Designing a minibinder against a Eubacteriales AP endonuclease

Our target is an AP endonuclease from Eubacteriales, or possibly one domain of it. The site is a helical surface with a hydrophobic middle and a rim rich in glutamates.

Here is the target sequence: MIINGVELECDVLDVATLKTIQKESERVANIEKEIAPIQDEIEQIEAMCHIIFDFFNHIFGEGTAKKLFGDKVSLALCMDAFESFMKQKAEQEETFQKRAEKYSGNRSQRRKKA

And here is our starting binder, 80 residues long: NKPLSGREEIILYSTEKLKVLIEIDKASQNKGAKEGRIEVIKKLIEKYRKEPMKRVGRSKEAIARKLLKELEEALAKELQ

Computed backbone of the complex, before any changes:
Amino acid sequence: MIINGVELECDVLDVATLKTIQKESERVANIEKEIAPIQDEIEQIEAMCHIIFDFFNHIFGEGTAKKLFGDKVSLALCMDAFESFMKQKAEQEETFQKRAEKYSGNRSQRRKKA
Amino acid sequence: NKPLSGREEIILYSTEKLKVLIEIDKASQNKGAKEGRIEVIKKLIEKYRKEPMKRVGRSKEAIARKLLKELEEALAKELQ
Repeated sequence: MIINGVELECDVLDVATLKTIQKESERVANIEKEIAPIQDEIEQIEAMCHIIFDFFNHIFGEGTAKKLFGDKVSLALCMDAFESFMKQKAEQEETFQKRAEKYSGNRSQRRKKA
Repeated sequence: NKPLSGREEIILYSTEKLKVLIEIDKASQNKGAKEGRIEVIKKLIEKYRKEPMKRVGRSKEAIARKLLKELEEALAKELQ
């Protein structure tokens, strides 16, 4: 998949990768709790960015956030990357589902379903 | 009610958006991937349409409307 112009290798159907994504997604879902004690808005943004850096580093390996974001601590870039990841993961899942449907033997009829 | 600063608004939108994206992704694990996402997107659209605006500050209302628009666009793409 390509995120923020960086090519990342991800098999979103690999069980170990899926489990890591699930674990790291739970950390991101708790982001509101993580930033709640922080009073300063700039520090809150910084903490959010680092949580997203850890998301990518833990899924794709150390140094990934550096490749994606360089030295920038930008919530806009982090949000764009996270959304792009989720969209491309969904596209890979759909591609796999289409391959399974192609081998099922009911090709002509399935093309017309809503 | 006091309007949120630009940074407070971005933070609130971003935390809500992250939860939305994760909830949509989670749904694909329990049903057919596309069908699971469609079901959850529809549920989230209902949530943001029914939020009582009287008890929510203007900035939170604006955030909900922005997320609603994004969810409606996502649903349209899923149905193509």

The binder's first helix makes most of the contact. Its L18 and I22 lie against target V28 and F82, while its K17, K19 and D25 form salt bridges with target E83, E32 and K89, respectively. All structures and binding outcomes here are predictions, untested by experiment. Each round mutates the best design so far, which we call the parent sequence, and is compared with it.

1. We begin with S5D and K17S. Binder S5, in a loop, hydrogen-bonds to target E41, and K17, in helix 1, rests on M79 while pairing with E83. When these mutations are modeled, the complex is destabilized, so we drop them. D5 holds no lasting contact and S17 only grazes M79. Losing the polar links probably hurts, and aspartate is an awkward neighbor for glutamate.

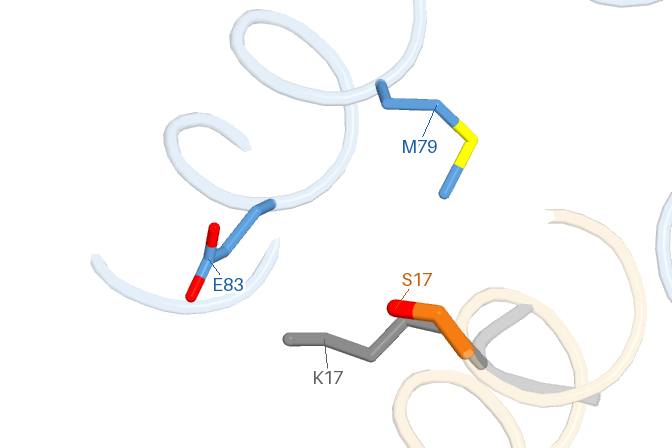
K17S beside target M79 and E83, with the old side chain gray, the new one orange and target residues blue. In every panel, a dashed line is a polar contact in that particular model; some don't hold up in repeat predictions, and the text doesn't count them.

2. Next come S14G and L18E in helix 1. S14 touches target L75 and M79, and L18 sits among V28, I31, I52, M79 and F82. Scoring the pair suggests poorer predicted binding, and the parent sequence stays. G14 makes little contact, and E18 keeps only V28 and F82. A charge in this oily patch is probably costly, though glycine may also loosen the helix.

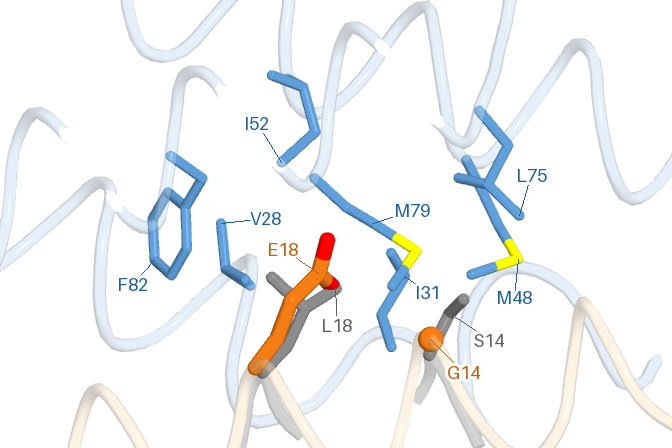
L18E and S14G with target V28, I31, L75, M79 and F82.

3. A33T changes a loop alanine that just brushes target Q97. Swapped into the parent sequence, it boosts predicted binding, and we carry it forward. T33 leans on target E93 and hydrogen-bonds to Q97. Threonine offers both a methyl and a hydroxyl, which plausibly suits this polar edge.

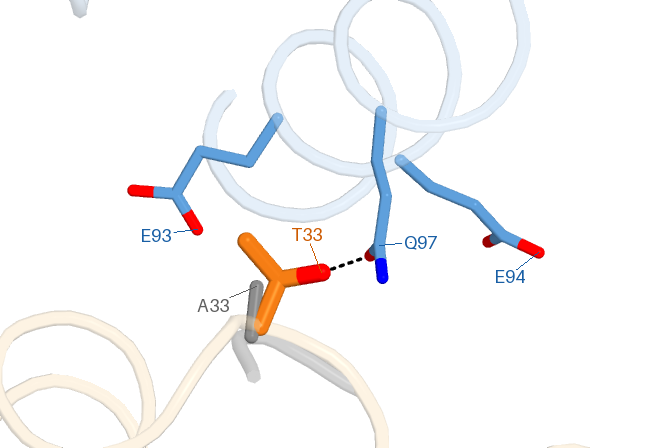
A33T near target E93, E94 and Q97.

4. Now take L21N and K34Y. L21, in helix 1, lies against target F82 and E83, and K34, in helix 2, forms a salt bridge with E94. Predicted affinity declines, so neither is kept. Both new side chains merely skim the target. We give up hydrophobic contact and a charge pair together, and either could be responsible.

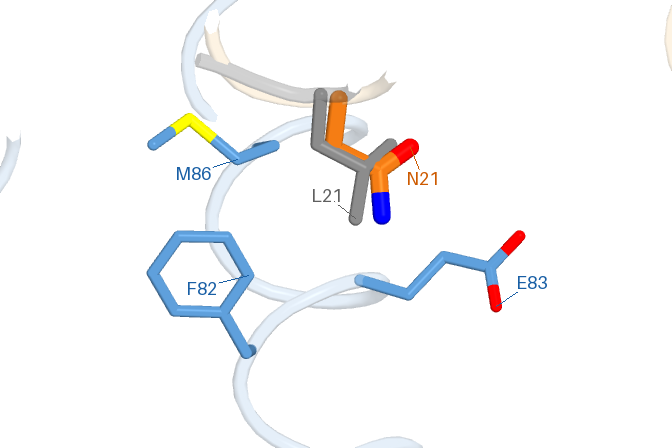
L21N beside target F82, E83 and M86.

5. G32P, in the loop before helix 2, comes with E46K, within that helix. Neither original residue has a stable target contact. Modeled engagement persists about unchanged, and the parent sequence stands. P32 lightly touches target Q97 and K46 stays uninvolved, so the interface seems to gain little.

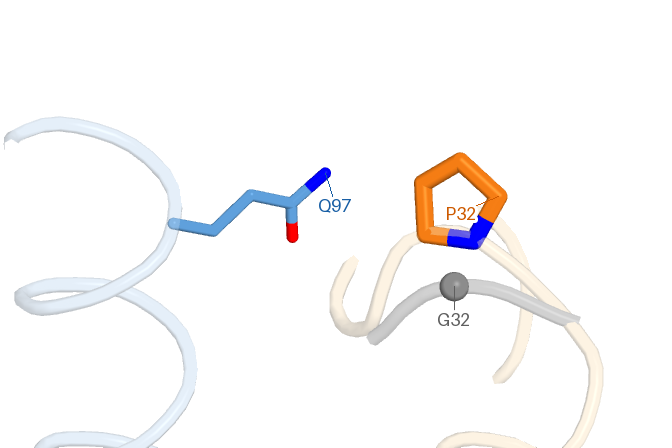
G32P near target Q97.

6. Here G32P is paired with K43E in helix 2, again replacing residues with no regular target partner. When the pair is modeled, the complex is essentially unaffected, and we keep neither. P32 now rests on target E93 and Q97, but binder T33 loses those partners and binder R37 leaves target A90. The gains and losses may simply cancel.

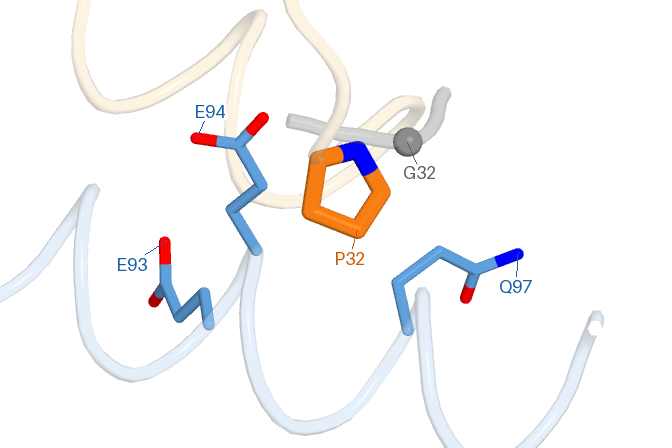
G32P with target E93, E94 and Q97, the old binder overlaid on the new pose.

7. Back in helix 1, we have I10L and L18M. I10 grazes target L75, and L18 occupies the hydrophobic middle. Scoring suggests much the same predicted binding, so the parent sequence remains. L10 sits more firmly on L75, and M18 retains the leucine's partners. Flexible, nonpolar methionine appears to be an adequate substitute.

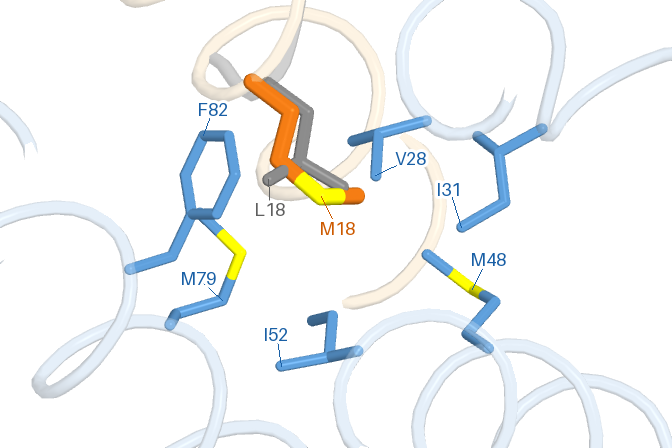
L18M among target V28, I31, I52, M79 and F82.

8. T15S removes a methyl group from a helix 1 residue touching target I31 and M48. Swapped in, it makes no real difference to predicted binding and is not retained. S15 only brushes I31, E32 and M48, which suggests that the threonine's packing contributes little.

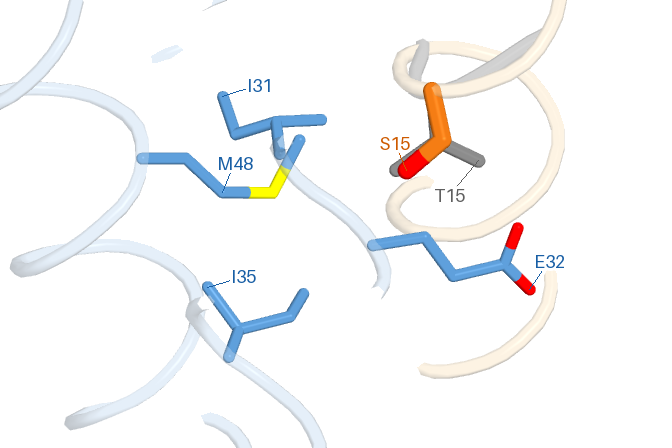
T15S beside target I31, E32, I35 and M48.

9. L18V shortens the leucine lying among target V28, I31, I52, M79 and F82. Predicted affinity shows no clear departure from the parent sequence, which we keep. V18 no longer reaches I31 or I52, and binder T15 loses target M48. Apparently a smaller side chain will do here if it is still hydrophobic.

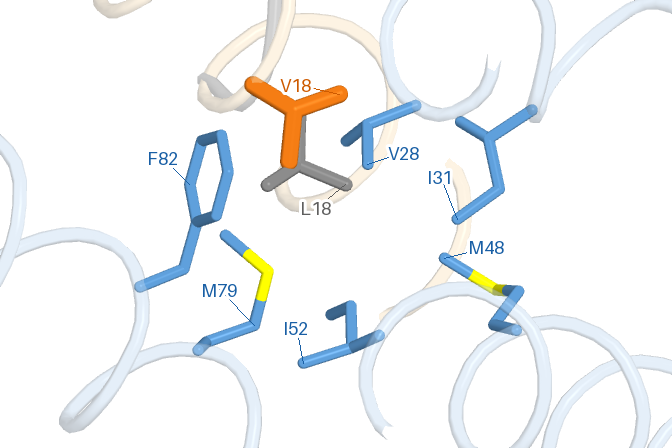
L18V among target V28, I31, I52, M79 and F82.

10. I11M alters a helix 1 residue nestled against target E41, Q44, I45 and M48. Modeled engagement holds about level, and isoleucine stays. M11 meets the same partners, although binder R7 slips off target I42. One nonpolar side chain seems to do the other's job.

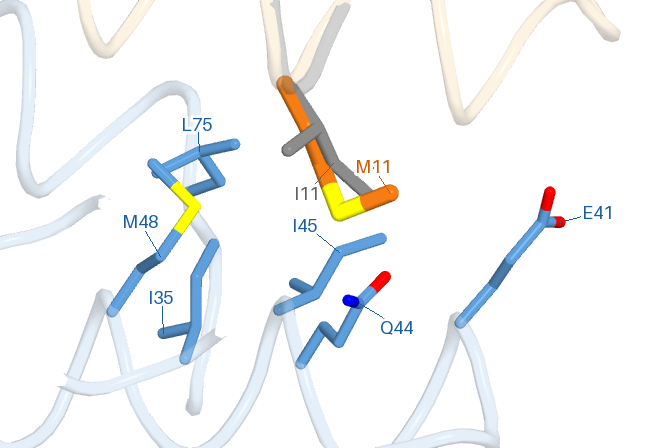
I11M with target E41, Q44, I45 and M48.

11. Now consider T15I with M53D. Binder T15 contacts target I31 and M48, while M53, in a loop, has no persistent partner on the target. When these are modeled, the complex is stabilized, and both enter the parent sequence. I15 lies against I31 and E32, and D53 remains off the interface. Extra hydrophobic surface at position 15 is a plausible reason, but we cannot separate the two mutations.

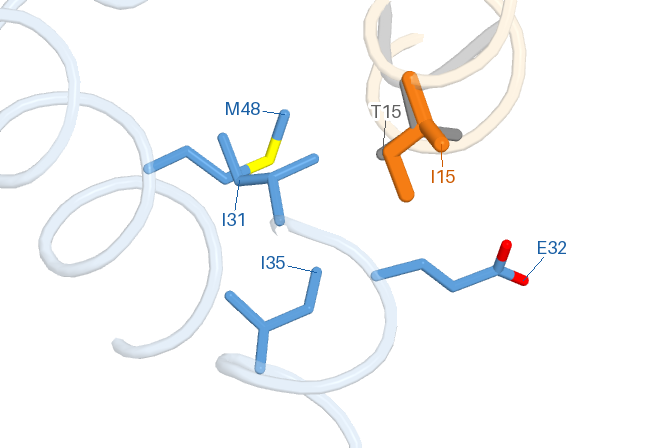
T15I beside target I31, E32, I35 and M48.

12. L18R and K34L come next. L18 is in the hydrophobic middle, and K34 has its salt bridge to target E94 plus a backbone hydrogen bond to Q97. Scoring suggests far poorer predicted binding, and we discard both. R18 stays in the patch and hydrogen-bonds to the backbone of target M48, while L34 hardly reaches E94. Burying a charge probably costs more than that bond repays, and losing the lysine may add to it.

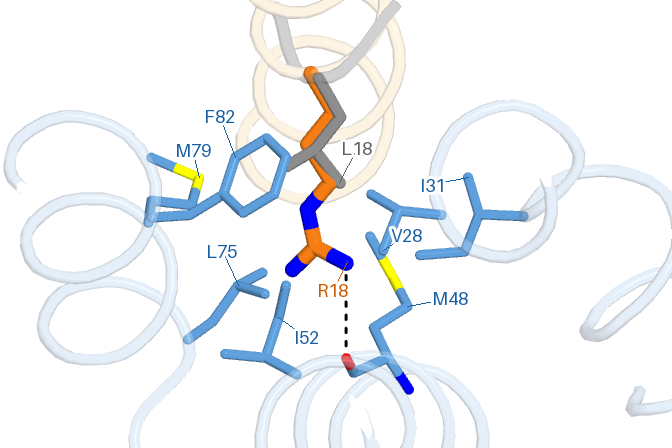
L18R among target V28, I31, M48, I52 and F82.

13. I22P and S28T both fall in helix 1. I22 covers target S25, V28, A29 and F82, and binder S28 hydrogen-bonds to target E93. Swapped in, they severely impair predicted binding and are dropped. P22 keeps only S25 and F82, and T28 touches E93 without the hydrogen bond. Proline lacks the backbone NH that a helix relies on, so distortion is a likely contributor.

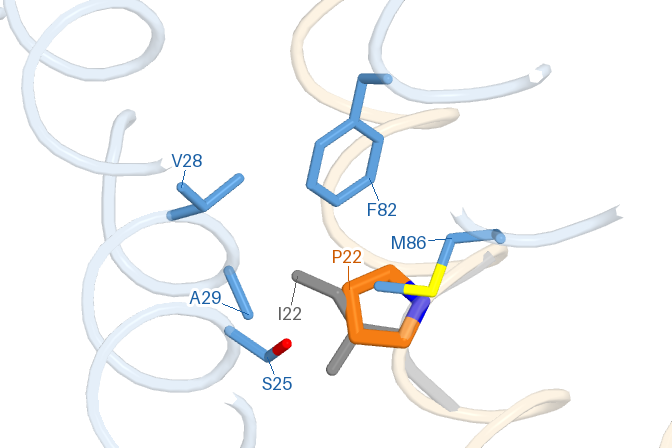
I22P beside target S25, V28, A29 and F82.

14. G32P returns, this time with L71A in helix 3. G32 grazes target Q97, and L71 has no sustained target contact. Predicted affinity improves on the parent sequence, and we adopt both. P32 settles against target E93 and Q97 as binder T33 lets go, and both P32 and K34 gain backbone hydrogen bonds to target E94. Proline may hold the loop in a useful shape. But it brings no net gain in rounds 5 and 6, so the accompanying mutations or the changed parent sequence may matter.

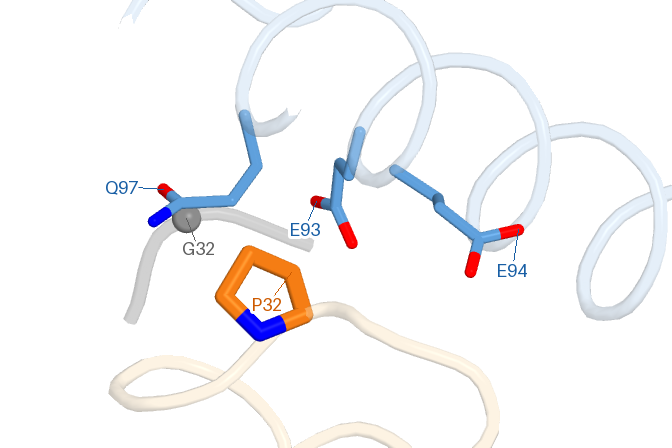
G32P with target E93, E94 and Q97, the old binder overlaid on the new pose.

15. We turn to R7Y and I15N in helix 1. R7 lies along target E41, I42 and I45, and I15 meets I31, E32 and M48. Modeled engagement wanes sharply, so the parent sequence stays. Y7 keeps the arginine's partners, N15 loses M48, and binder P32 loses its hold on the target. Removing a positive charge near E41 could hurt, as could placing a polar amide beside I31.

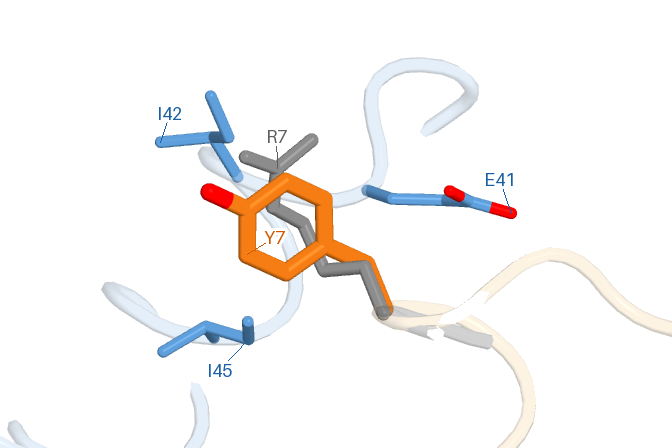
R7Y beside target E41, I42 and I45.

16. L18M now appears alone, replacing the leucine that touches target V28, I31, I52, M79 and F82. When it is modeled, the complex is about as stable as before, and we keep leucine. M18 reaches all the same residues, supporting the idea that this patch accepts several nonpolar shapes.

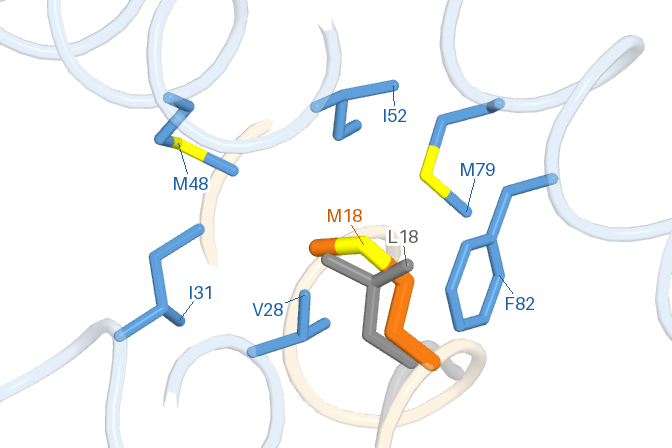
L18M among target V28, I31, I52, M79 and F82.

17. P32T replaces the loop proline, which rests on target E93 and Q97 and shares a backbone hydrogen bond with E94. Scoring suggests much poorer predicted binding, so proline stays. T32 retains only Q97, and the backbone bonds from binder positions 32 and 34 to E94 both vanish. This lone mutation shows that position 32 matters in this design, perhaps because proline's ring restrains the loop.

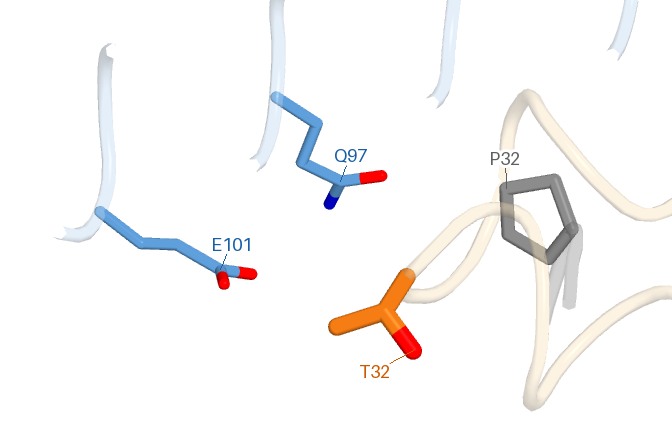
P32T with target Q97 and E101, the old binder overlaid on the new pose.

18. I15V and I22L exchange two helix 1 isoleucines. I15 contacts target I31, E32 and M48, and I22 contacts S25, V28, A29 and F82. Swapped in, the pair impairs predicted binding, and we set it aside. V15 holds only E32, whereas L22 keeps its predecessor's partners. Reduced reach at position 15 may explain this, though leucine could also shift the fit, since binder L18 loses target I52.

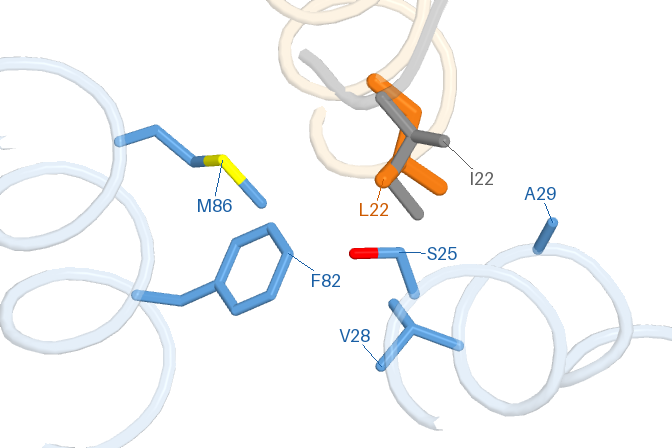
I22L beside target S25, V28, A29 and F82.

19. L21A and D25Y also sit in helix 1. Binder L21 touches target F82 and E83, while D25 rests on M86 and pairs with K89, close to the like-charged E93. Predicted affinity declines, and neither is kept. A21 still meets F82 and E83 and adds M86. Y25 spreads over target I21, M86, K89, A90 and E93, hydrogen-bonding to the last. However, the salt bridges from binder positions 17 and 25 are gone, which may outweigh the broader contact.

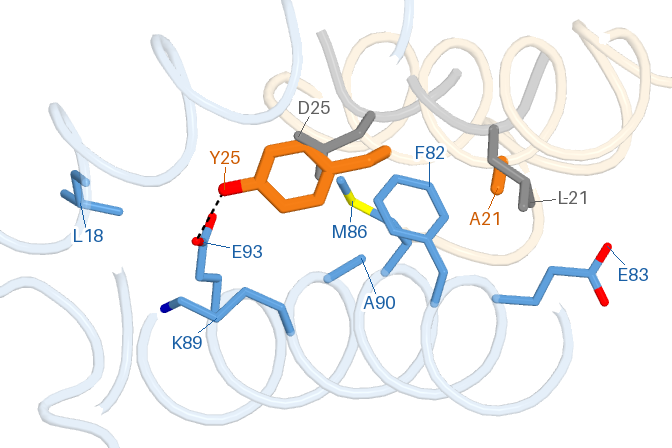
D25Y and L21A with target F82, E83, M86, K89, A90 and E93.

Our best design is therefore the one from round 14, carrying T15I, G32P, A33T, M53D and L71A. It is predicted to bind far better than the start, with a confidently modeled interface.

Here is its sequence: NKPLSGREEIILYSIEKLKVLIEIDKASQNKPTKEGRIEVIKKLIEKYRKEPDKRVGRSKEAIARKLLKEAEEALAKELQ

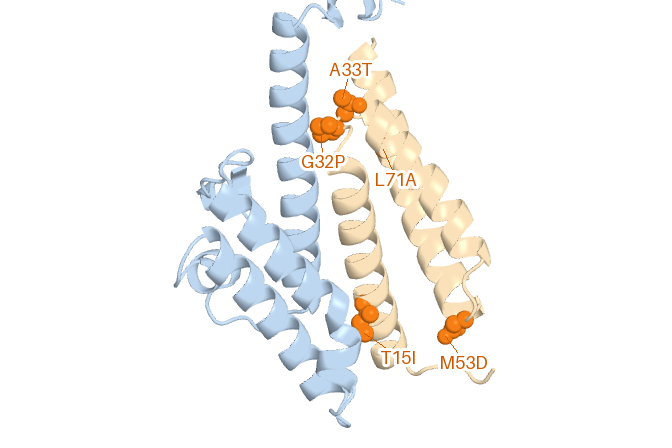
The whole final complex, with the target pale blue, the binder pale orange and side chains that differ from the start as orange spheres.

So what does this target want? The predictions favor a helix that lays nonpolar side chains, at binder positions 11, 15, 18, 21 and 22, along the hydrophobic middle. Position 18 accepts leucine, methionine or valine, and position 11 isoleucine or methionine. Isoleucine at 15 and 22 and leucine at 21 are the best supported choices, though that evidence comes from paired mutations.

Around the rim, the predictions favor keeping polar partners: binder S5 with target E41, K17 with E83, D25 with K89, and K34 with E94. In the loop facing target E93 to Q97, threonine at 33 improves on alanine, and in the final design proline at 32 is strongly preferred to threonine.

They argue against charge at binder position 18, asparagine at 15 or 21, proline or glycine within the contact helix, and trading salt bridges for bulk, although each of these is seen only alongside another mutation.